# Nanobody edits at the surface of GTP cyclohydrolase 1

The target was GTP cyclohydrolase 1 from Actinomycetes, an enzyme of folate biosynthesis; the sequence used may represent a single domain. Its binding site combined helical, strand and loop residues. The binder was a 120-residue nanobody (VHH).

Target sequence: MTTLEIRPRDTVSPIPDTVAAEAAARDFLAALGVDADTPGTLETPGRMARAWAEMLTPREFEMTTFPNDEGYDELVVVGDIPVQSLCEHHMLPFTGAAHVGYLPGDRILGLSKFARVVEMFARRPQVQERLTRQVADWLDEHLAPRGVGVVIEAGHSCMSLRGARATGALTRTTALSGELRSDAALRAEFLSSVGGAR

Starting nanobody: QVQLQESGGGLVQAGGSLRLSCAASGSTSRIKAMGWYRQAPGKEREFVAGIITLGALIYADSVKGRFTISRDNDTVYLQMNSLKPEDTAVYYCAAGLTYLLLKPRDYDYWGQGTQVTVSS

Here is the predicted structure of the unmutated complex.
């Protein structure tokens, strides 16, 4: 081995330790001067731990595709896919919707799987631009479509909580590949179908 | 660096089962995908099944319903049921540093392979 492996342990549980997380949340709130012993806050440390654990815990799924035996070649759009993720800079949430489109090639993706692909990349610390690109790139590689488009519109707690005057503002990010990137008419068709703010 | 060690290959009658294992060692914290490929004599290496550490499980059409991929930490398993003579091949474990897994170029590390032979 030309590079020394210095980690003391090669195995790490992928499952969050919610008991330890609850204890840490209680300490965190106390350090910030929050009284977690009122009737309204007694359960808050546990609720914090479970909420963040959910946003950070991947869920297994089978990515199901089918042959495109019918030769469907029109734009397919799956809209309003929930996005719930954590901004990696502050671990504050950003939430919104993803809209995913593709032009089928030889395979059709099961419609329920678009949301699972978005969730797969969202259930970790993220940057919205990266999340958008990761979903598009992964679908492009694994579905081999004529083109893929992904739009995410999300509100960021760090913008509203840190003094930005962007209450209610949505950040929109777009990633396109193949014909949805290179063909202006197809690109416009996709973007109009995901409901721009007009 | 990552080293991959396959085990569990062998000879089995058609309709039988085998379980392959692939243990990863070394600098494994950066592995994002692990998968199984197979290569029959005179054929190109083909994708069998793969797992993304973020949860996606992907199977080739030819093995759906018969093969199951699973992972326990740095070890990936391929349970192969209802084996057919067409499944005869050298099976290779692969690990990648990206979330891509359907093409051999998506993988950064490969095992030495284990022979699976399914008799009629």
């Amino acid at each position: 081995m030309t590079t020394l492996e210095i980690r003391p342990r090669d195995t790490v549980s992928p499952i969050p330790d919610t008991v330890a997380a609850e204890a840490a949340a209680r300490d965190f709130l106390a350090a910030l001067g929050v009284d977690a012993d009122t009737p309204g806050t007694l359960e808050t440390p546990g609720r914090m731990a479970r909420a963040w654990a959910e946003m950070l815990t991947p869920r297994e799924f089978e990515m199901t595709t089918f042959p495109n035996d019918e030769g469907y070649d029109e734009l397919v759009v799956v809209g309003d896919i929930p996005v719930q993720s954590l901004c990696e800079h502050h671990m504050l949430p950003f939430t919104g919707a993803a809209h995913v489109g593709y032009l089928p090639g030889d395979r059709i993706l099961g419609l329920s799987k678009f949301a699972r692909v978005v969730e797969m990349f969202a259930r970790r610390p993220q940057v919205q631009e990266r999340l958008t690109r990761q979903v598009a790139d992964w679908l492009d590689e694994h579905l081999a479509p004529r083109g893929v488009g992904v739009v995410i519109e999300a509100g960021h707690s760090c913008m509203s909580l840190r003094g930005a005057r962007a209450t209610g503002a949505l950040t929109r990010t777009t990633a396109l590949s193949g014909e949805l990137r290179s063909d202006a008419a197809l690109r416009a068709e996709f973007l109009s179908s995901v409901g721009g703010a007009r | 660096q990552v080293q991959l060690q396959e085990s569990g290959g062998g000879l089995v009658q058609a309709g039988g089962s085998l379980r392959l294992s692939c243990a990863a060692s070394g600098s494994t914290s950066r592995i994002k995908a692990m998968g199984w490929y197979r290569q029959a004599p005179g054929k190109e290496r083909e994708f069998v099944a793969g797992i993304i550490t973020l949860g996606a499980l992907i199977y080739a059409d030819s093995v759906k319903g018969r093969f199951t991929i699973s992972r326990d930490n740095d070890t990936v398993y391929l349970q192969m049921n209802s084996l057919k003579p067409e499944d005869t091949a050298v099976y290779y474990c692969a690990a990648g540093l990206t979330y891509l897994l359907l093409k051999p170029r998506d993988y950064d590390y490969w095992g030495q392979g284990t022979q699976v032979t399914v008799s009629s």

Residues are numbered sequentially along each chain, not by an antibody scheme. All structures were computer models, and all binding outcomes were predicted rather than measured.

In the starting complex, the nanobody's CDR2 lay along target F61–M63 and against the helical residues M120, F121 and W138. CDR3 met target F121, W138, E141 and H142, while framework residues reached target T65 and R107. Each candidate carried edits to the best nanobody so far, called the reference, and was compared with it.

## The CDR2 backbone pairing

With A56->V in place, predicted binding was far weaker than for the reference. The CDR2 alanine had packed against target F61, M120 and W138, whereas the valine candidate could not be placed reliably on the target. The space probably left too little room for a branched side chain.

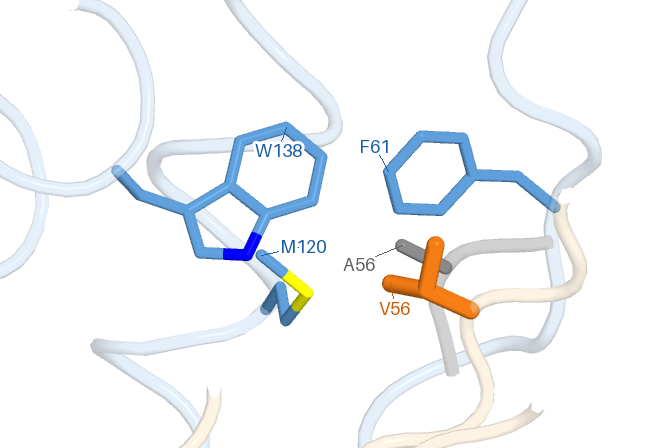
A56->V beside target F61, M120 and W138, with the old side chain gray, the new one orange and target residues blue. These views use one predicted model apiece and draw its polar contacts as dashes; the description keeps to bonds found in a majority of the models.

The predicted affinity conferred by L57->R exceeded that of the reference. Leucine had packed on target F61 and formed backbone hydrogen bonds with F61 and M63. In a shifted pose, arginine kept those bonds and traded the packing for a salt bridge with target E60. A positive charge appeared to suit this acidic loop, and the candidate became the reference.

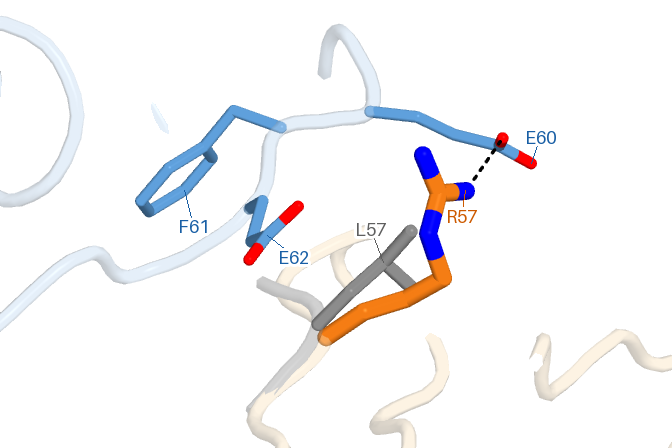
L57->R with target E60, F61 and E62.

## The CDR3 tip

L101->I + L102->F seemed to hurt modeled binding severely. Binder residue 101 lost its backbone hydrogen bond to target H142 and had no persistent contact left, although phenylalanine extended the packing at 102 from H142 to E141. Framework K64 also lost its bond to the backbone of target T65. The lost bonds may have outweighed the added packing, but the effects of the two edits could not be separated.

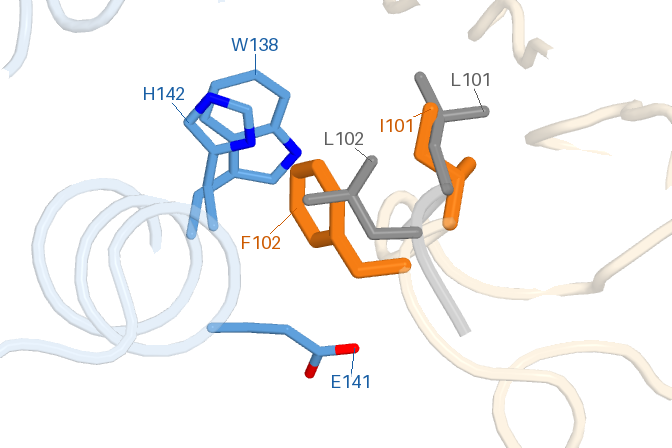
L101->I + L102->F near target W138, E141 and H142.

## CDR2 against the helices

L54->W was predicted to reduce affinity. Leucine had rested on target M120 and F121; tryptophan instead lay against P14, I15, P58 and E60, and the pose moved. Binder T53 gained a backbone hydrogen bond to target R124, but binder K64 lost its bond to T65 and binder K103 its salt bridge with E141. The large ring apparently did not fit the leucine's hydrophobic patch.

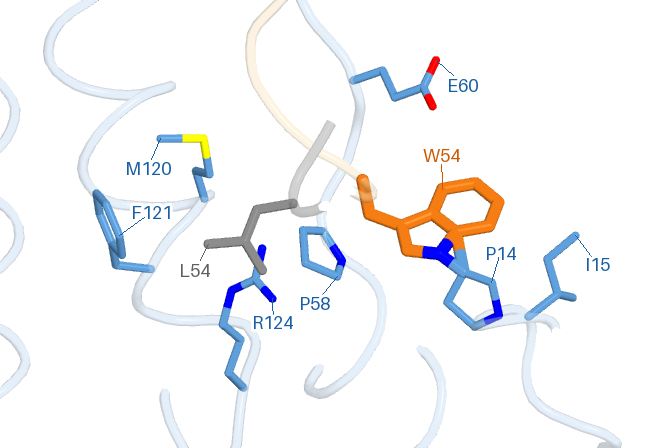
L54->W among target P14, I15, P58, E60, M120, F121 and R124.

With A56->L, computed binding fell sharply. Leucine retained the packing on target F61, M120 and W138 and also reached M63, but the nanobody shifted and lost the links from its K64 to target T65 and its K103 to target E141. Together with the valine result, this suggested that extra bulk at 56 displaced the binder, even when it added local contact.

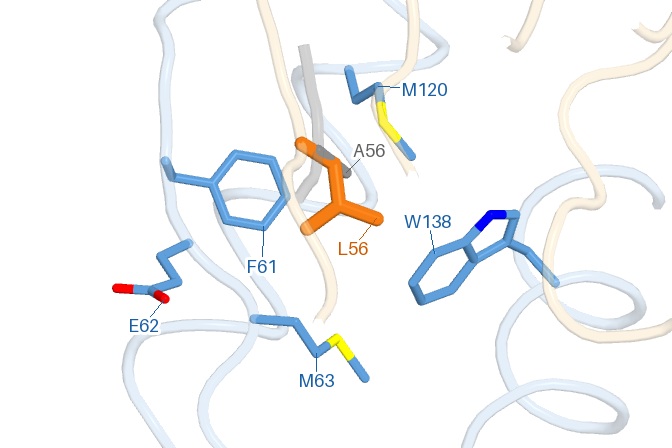
A56->L with target F61, E62, M63, M120 and W138.

The candidate carrying R30->L + G55->K was predicted to bind much more weakly than the reference. R30 in CDR1 had made no lasting target contact, whereas G55 in CDR2 had been hydrogen-bonded, backbone to backbone, with target F61. No dependable complex emerged. The glycine's place in the interface made its replacement the likelier cause, although this pair did not isolate it.

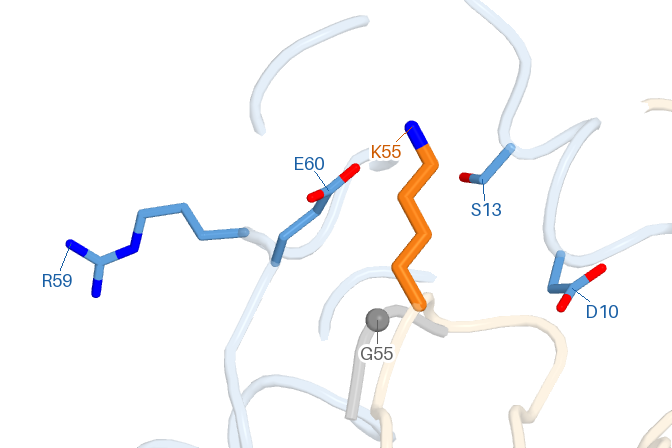
G55->K near target D10, S13, R59 and E60.

## CDR3 along the W138 helix

The modeled affinity of Y99->H trailed that of the reference. Tyrosine had packed on target F121. Histidine made a backbone hydrogen bond to target W138 but lacked that packing, and binder K64 lost its bond to T65. The smaller, more polar ring probably covered the hydrophobic surface less well.

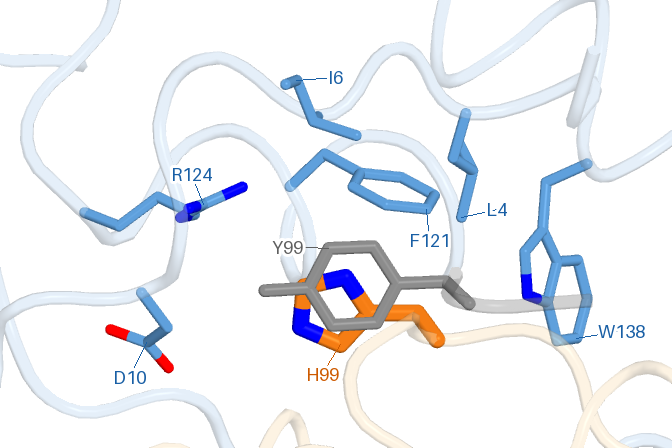
Y99->H with target L4, I6, D10, F121, R124 and W138.

L100->Y appeared to help predicted binding. Leucine had touched target E141 and H142; after a shift in pose, tyrosine packed on D137 and W138 as well. A broad aromatic ring with a polar tip plausibly suited this mixture of aromatic and acidic side chains. The edit joined L57->R in the reference.

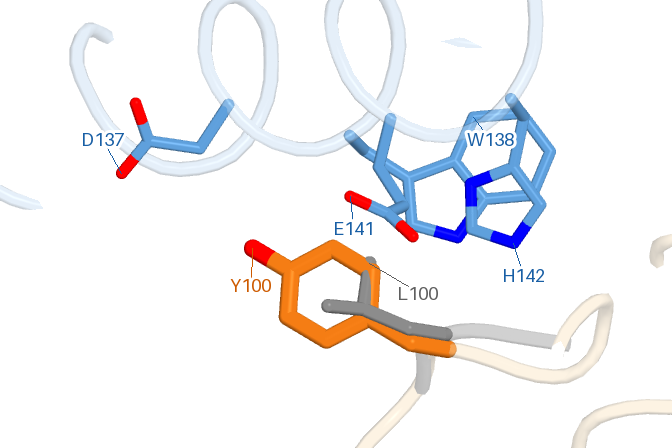
L100->Y against target D137, W138, E141 and H142.

L102->Y + K103->N was strongly affinity-reducing in the models. Binder L102 had packed on target H142 and binder K103 had formed a salt bridge with E141, but the candidate's position on the target was uncertain. Removing the positive charge, enlarging residue 102, or both could have been responsible.

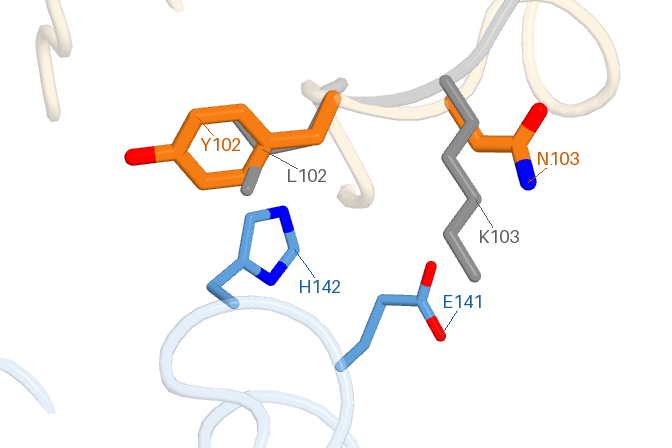
L102->Y + K103->N overlaid on the reference pose, near target E141 and H142.

## The CDR2 turn and the F121 patch

Predicted binding dropped steeply with G55->R. The glycine had paired with the backbone of target F61, and the arginine candidate yielded no trustworthy arrangement. This single edit showed that a long basic residue at 55 was enough to disrupt the modeled complex without any change at 30.

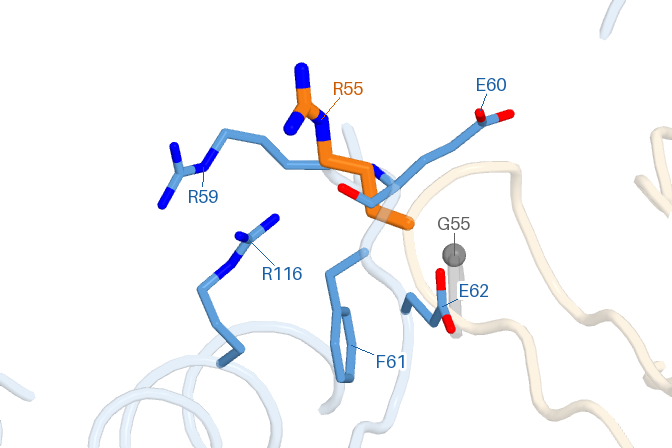
G55->R overlaid on the reference pose, near target R59, E60, F61, E62 and R116.

With G55->S in place, binding was expected to be weaker than for the reference. Serine preserved the backbone bond to target F61 and packed on P58 and M120, while binder T53 reached target P14. However, binder L54 came away from M120 and F121, and binder A56 from M120. Even a small side chain seemed to push its neighbors off their hydrophobic contacts.

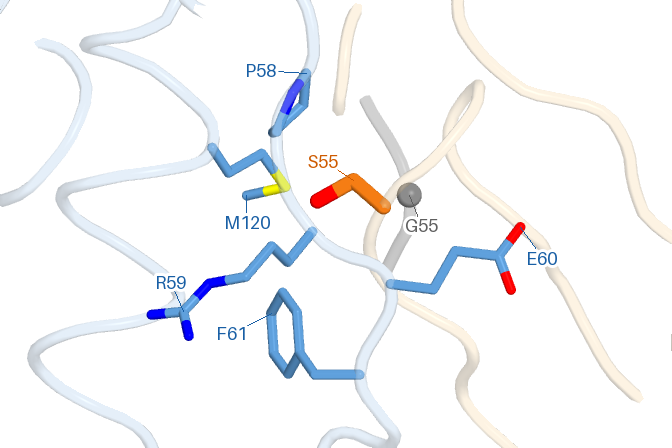
G55->S with target P58, R59, E60, F61 and M120.

The affinity computed for Y99->M lagged far behind that of the reference. In this reference, the tyrosine packed on target F121, hydrogen-bonded to R124 and bonded through its backbone to W138. The methionine candidate had no well-supported binding mode. Since histidine had also fared worse, the site appeared to favor tyrosine's combination of a large ring and a hydroxyl group.

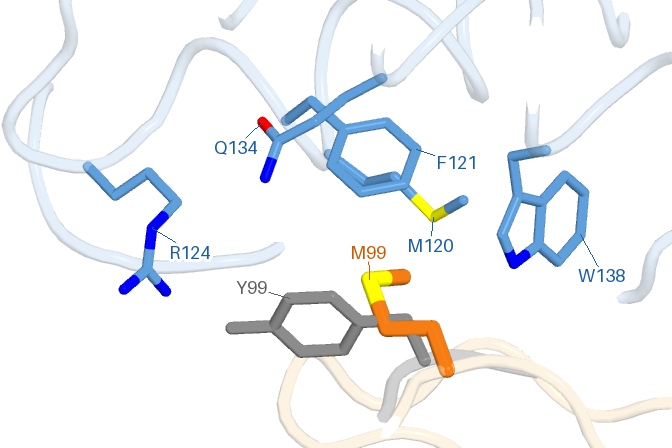
Y99->M overlaid on the reference pose, near target M120, F121, R124, Q134 and W138.

G55->D seemed to damage predicted binding badly. The backbone pairing with target F61 gave way to a complex that could not be modeled with confidence. Basic, acidic and small neutral replacements had now all done worse, pointing to limited space or a glycine-dependent backbone shape, rather than charge, as the constraint.

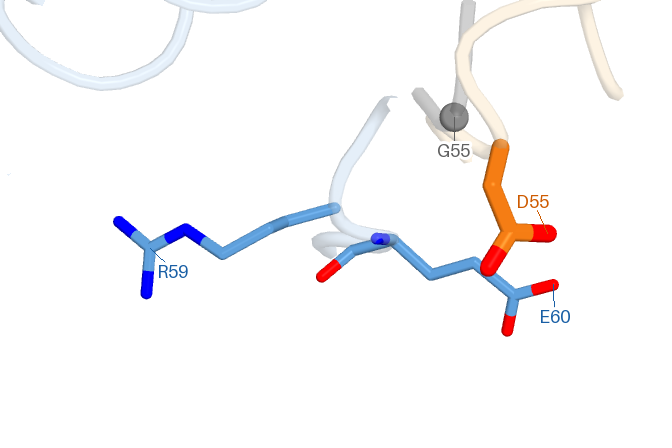
G55->D overlaid on the reference pose, near target R59 and E60.

## Around target E60, E62, E141 and H142

Y59->K + D106->H was predicted to enhance affinity. Binder Y59 had packed on target E62, which lysine only grazed, but binder R57 gained a salt bridge with that glutamate. In CDR3, D106 had held a negative charge close to target E141; histidine instead packed on E141 and hydrogen-bonded to it. Relief of repulsion and the added salt bridge were both plausible contributors, and neither edit was tested alone. Both were carried into the reference.

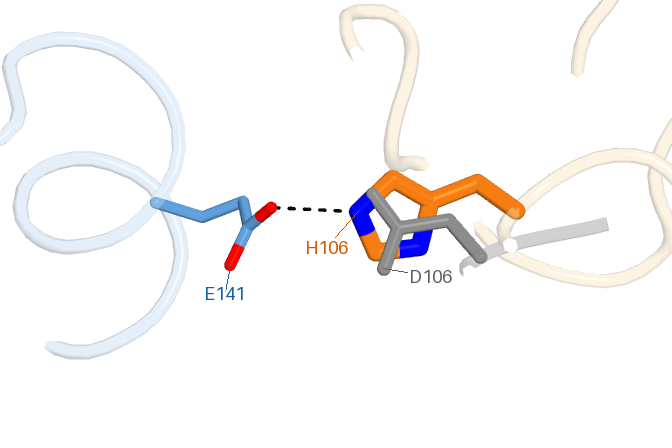
D106->H beside target E141.

With L101->V, modeled binding stayed about level. Valine kept the backbone hydrogen bond to target H142, and binder R57 added packing on target E62. Because residue 101 bound through its main chain, a smaller hydrophobic side chain evidently sufficed. The reference kept leucine.

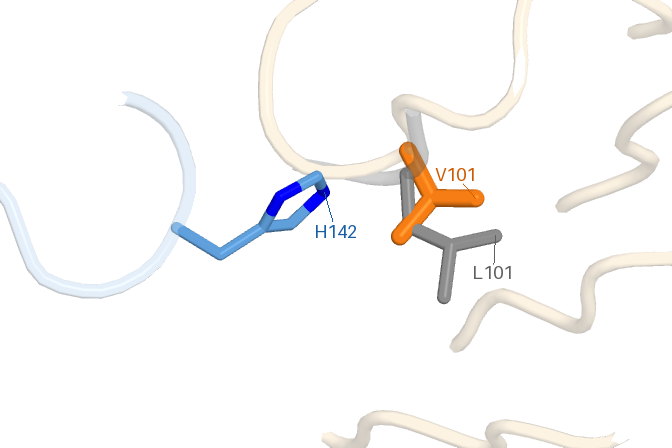
L101->V beside target H142.

With R57->K + L102->Q in place, predicted binding was about the same as for the reference. Lysine retained the backbone bonds to target F61 and M63 and the salt bridge with E60, while packing on E60 and E62; the salt bridge with E62 was lost. Glutamine only brushed target H142, where leucine had packed. Both edits appeared tolerable, although opposing effects could have canceled, and neither was adopted.

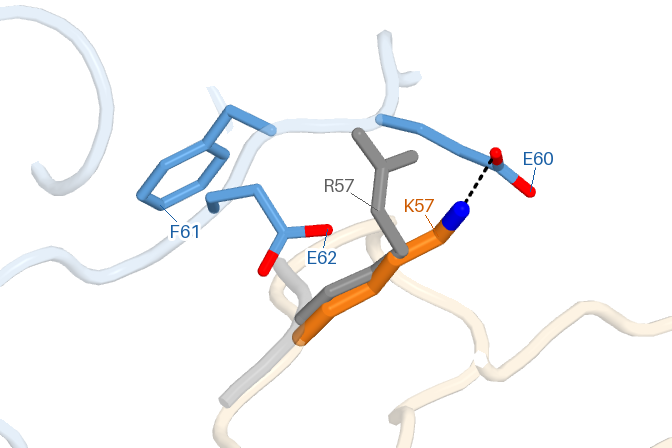
R57->K with target E60, F61 and E62.

The predicted affinity conferred by L101->R fell far short of the reference. Leucine's backbone had bonded to target H142, whereas the arginine candidate had no convincing placement. The earlier backbone contact alone did not explain this, but given the tolerance for valine, a long charged side chain may have disturbed the loop.

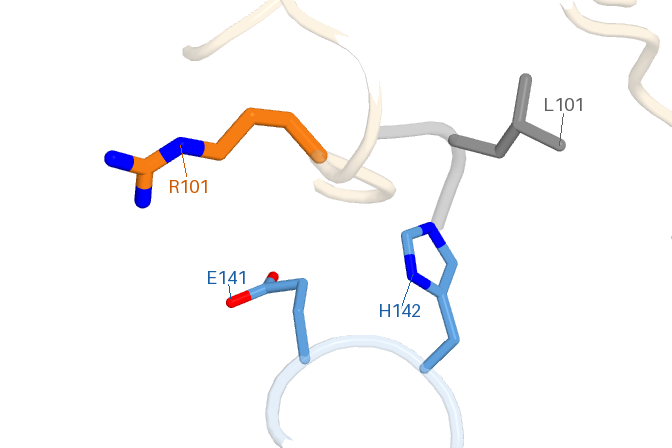
L101->R overlaid on the reference pose, near target E141 and H142.

## The resulting complex

The best design overall carried L57->R + Y59->K + L100->Y + D106->H. It was predicted to bind far better than the starting nanobody, and its interface was modeled with confidence.

Final nanobody: QVQLQESGGGLVQAGGSLRLSCAASGSTSRIKAMGWYRQAPGKEREFVAGIITLGARIKADSVKGRFTISRDNDTVYLQMNSLKPEDTAVYYCAAGLTYYLLKPRHYDYWGQGTQVTVSS

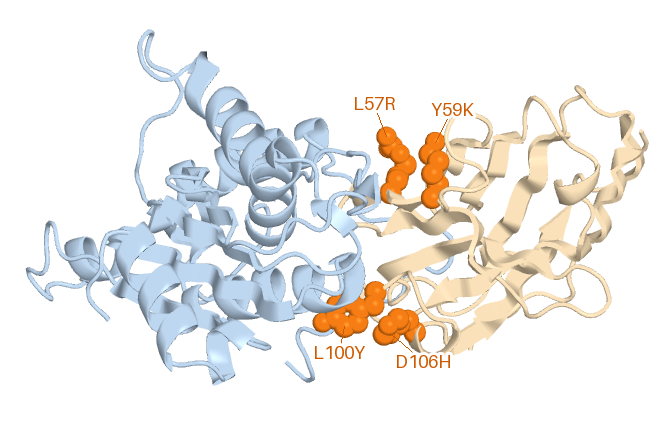
The whole final complex, with the target pale blue, the binder pale orange and side chains that differ from the start as orange spheres.

## What the target favored

The predictions favored a close-fitting CDR2, with the backbones of binder residues 55 and 57 paired with target F61 and M63. Glycine was preferred at 55, alanine at 56 and leucine at 54, within a stretch from I52 to I58 that covered target M120, F121 and W138. Position 57 favored a positive side chain facing target E60 and E62: arginine, or possibly lysine.

In CDR3, the models favored tyrosine at 99, against target F121 and R124, and at 100, across W138, E141 and H142. Leucine or valine at 101 preserved the backbone bond to H142. Target E141 was met by binder K103, R105 and H106, suggesting a preference for basic or hydrogen-bonding partners, although H106 was assessed only alongside K59. Framework D61 and K64 provided further links to target R107 and T65, respectively.

The predictions argued against added bulk at binder positions 54–56, histidine or methionine at 99, and arginine at 101. Aromatic residues at 102 and an acid facing target E141 also looked unfavorable, though only from paired edits. New local contacts generally did not improve predicted binding when they came at the cost of established contacts elsewhere.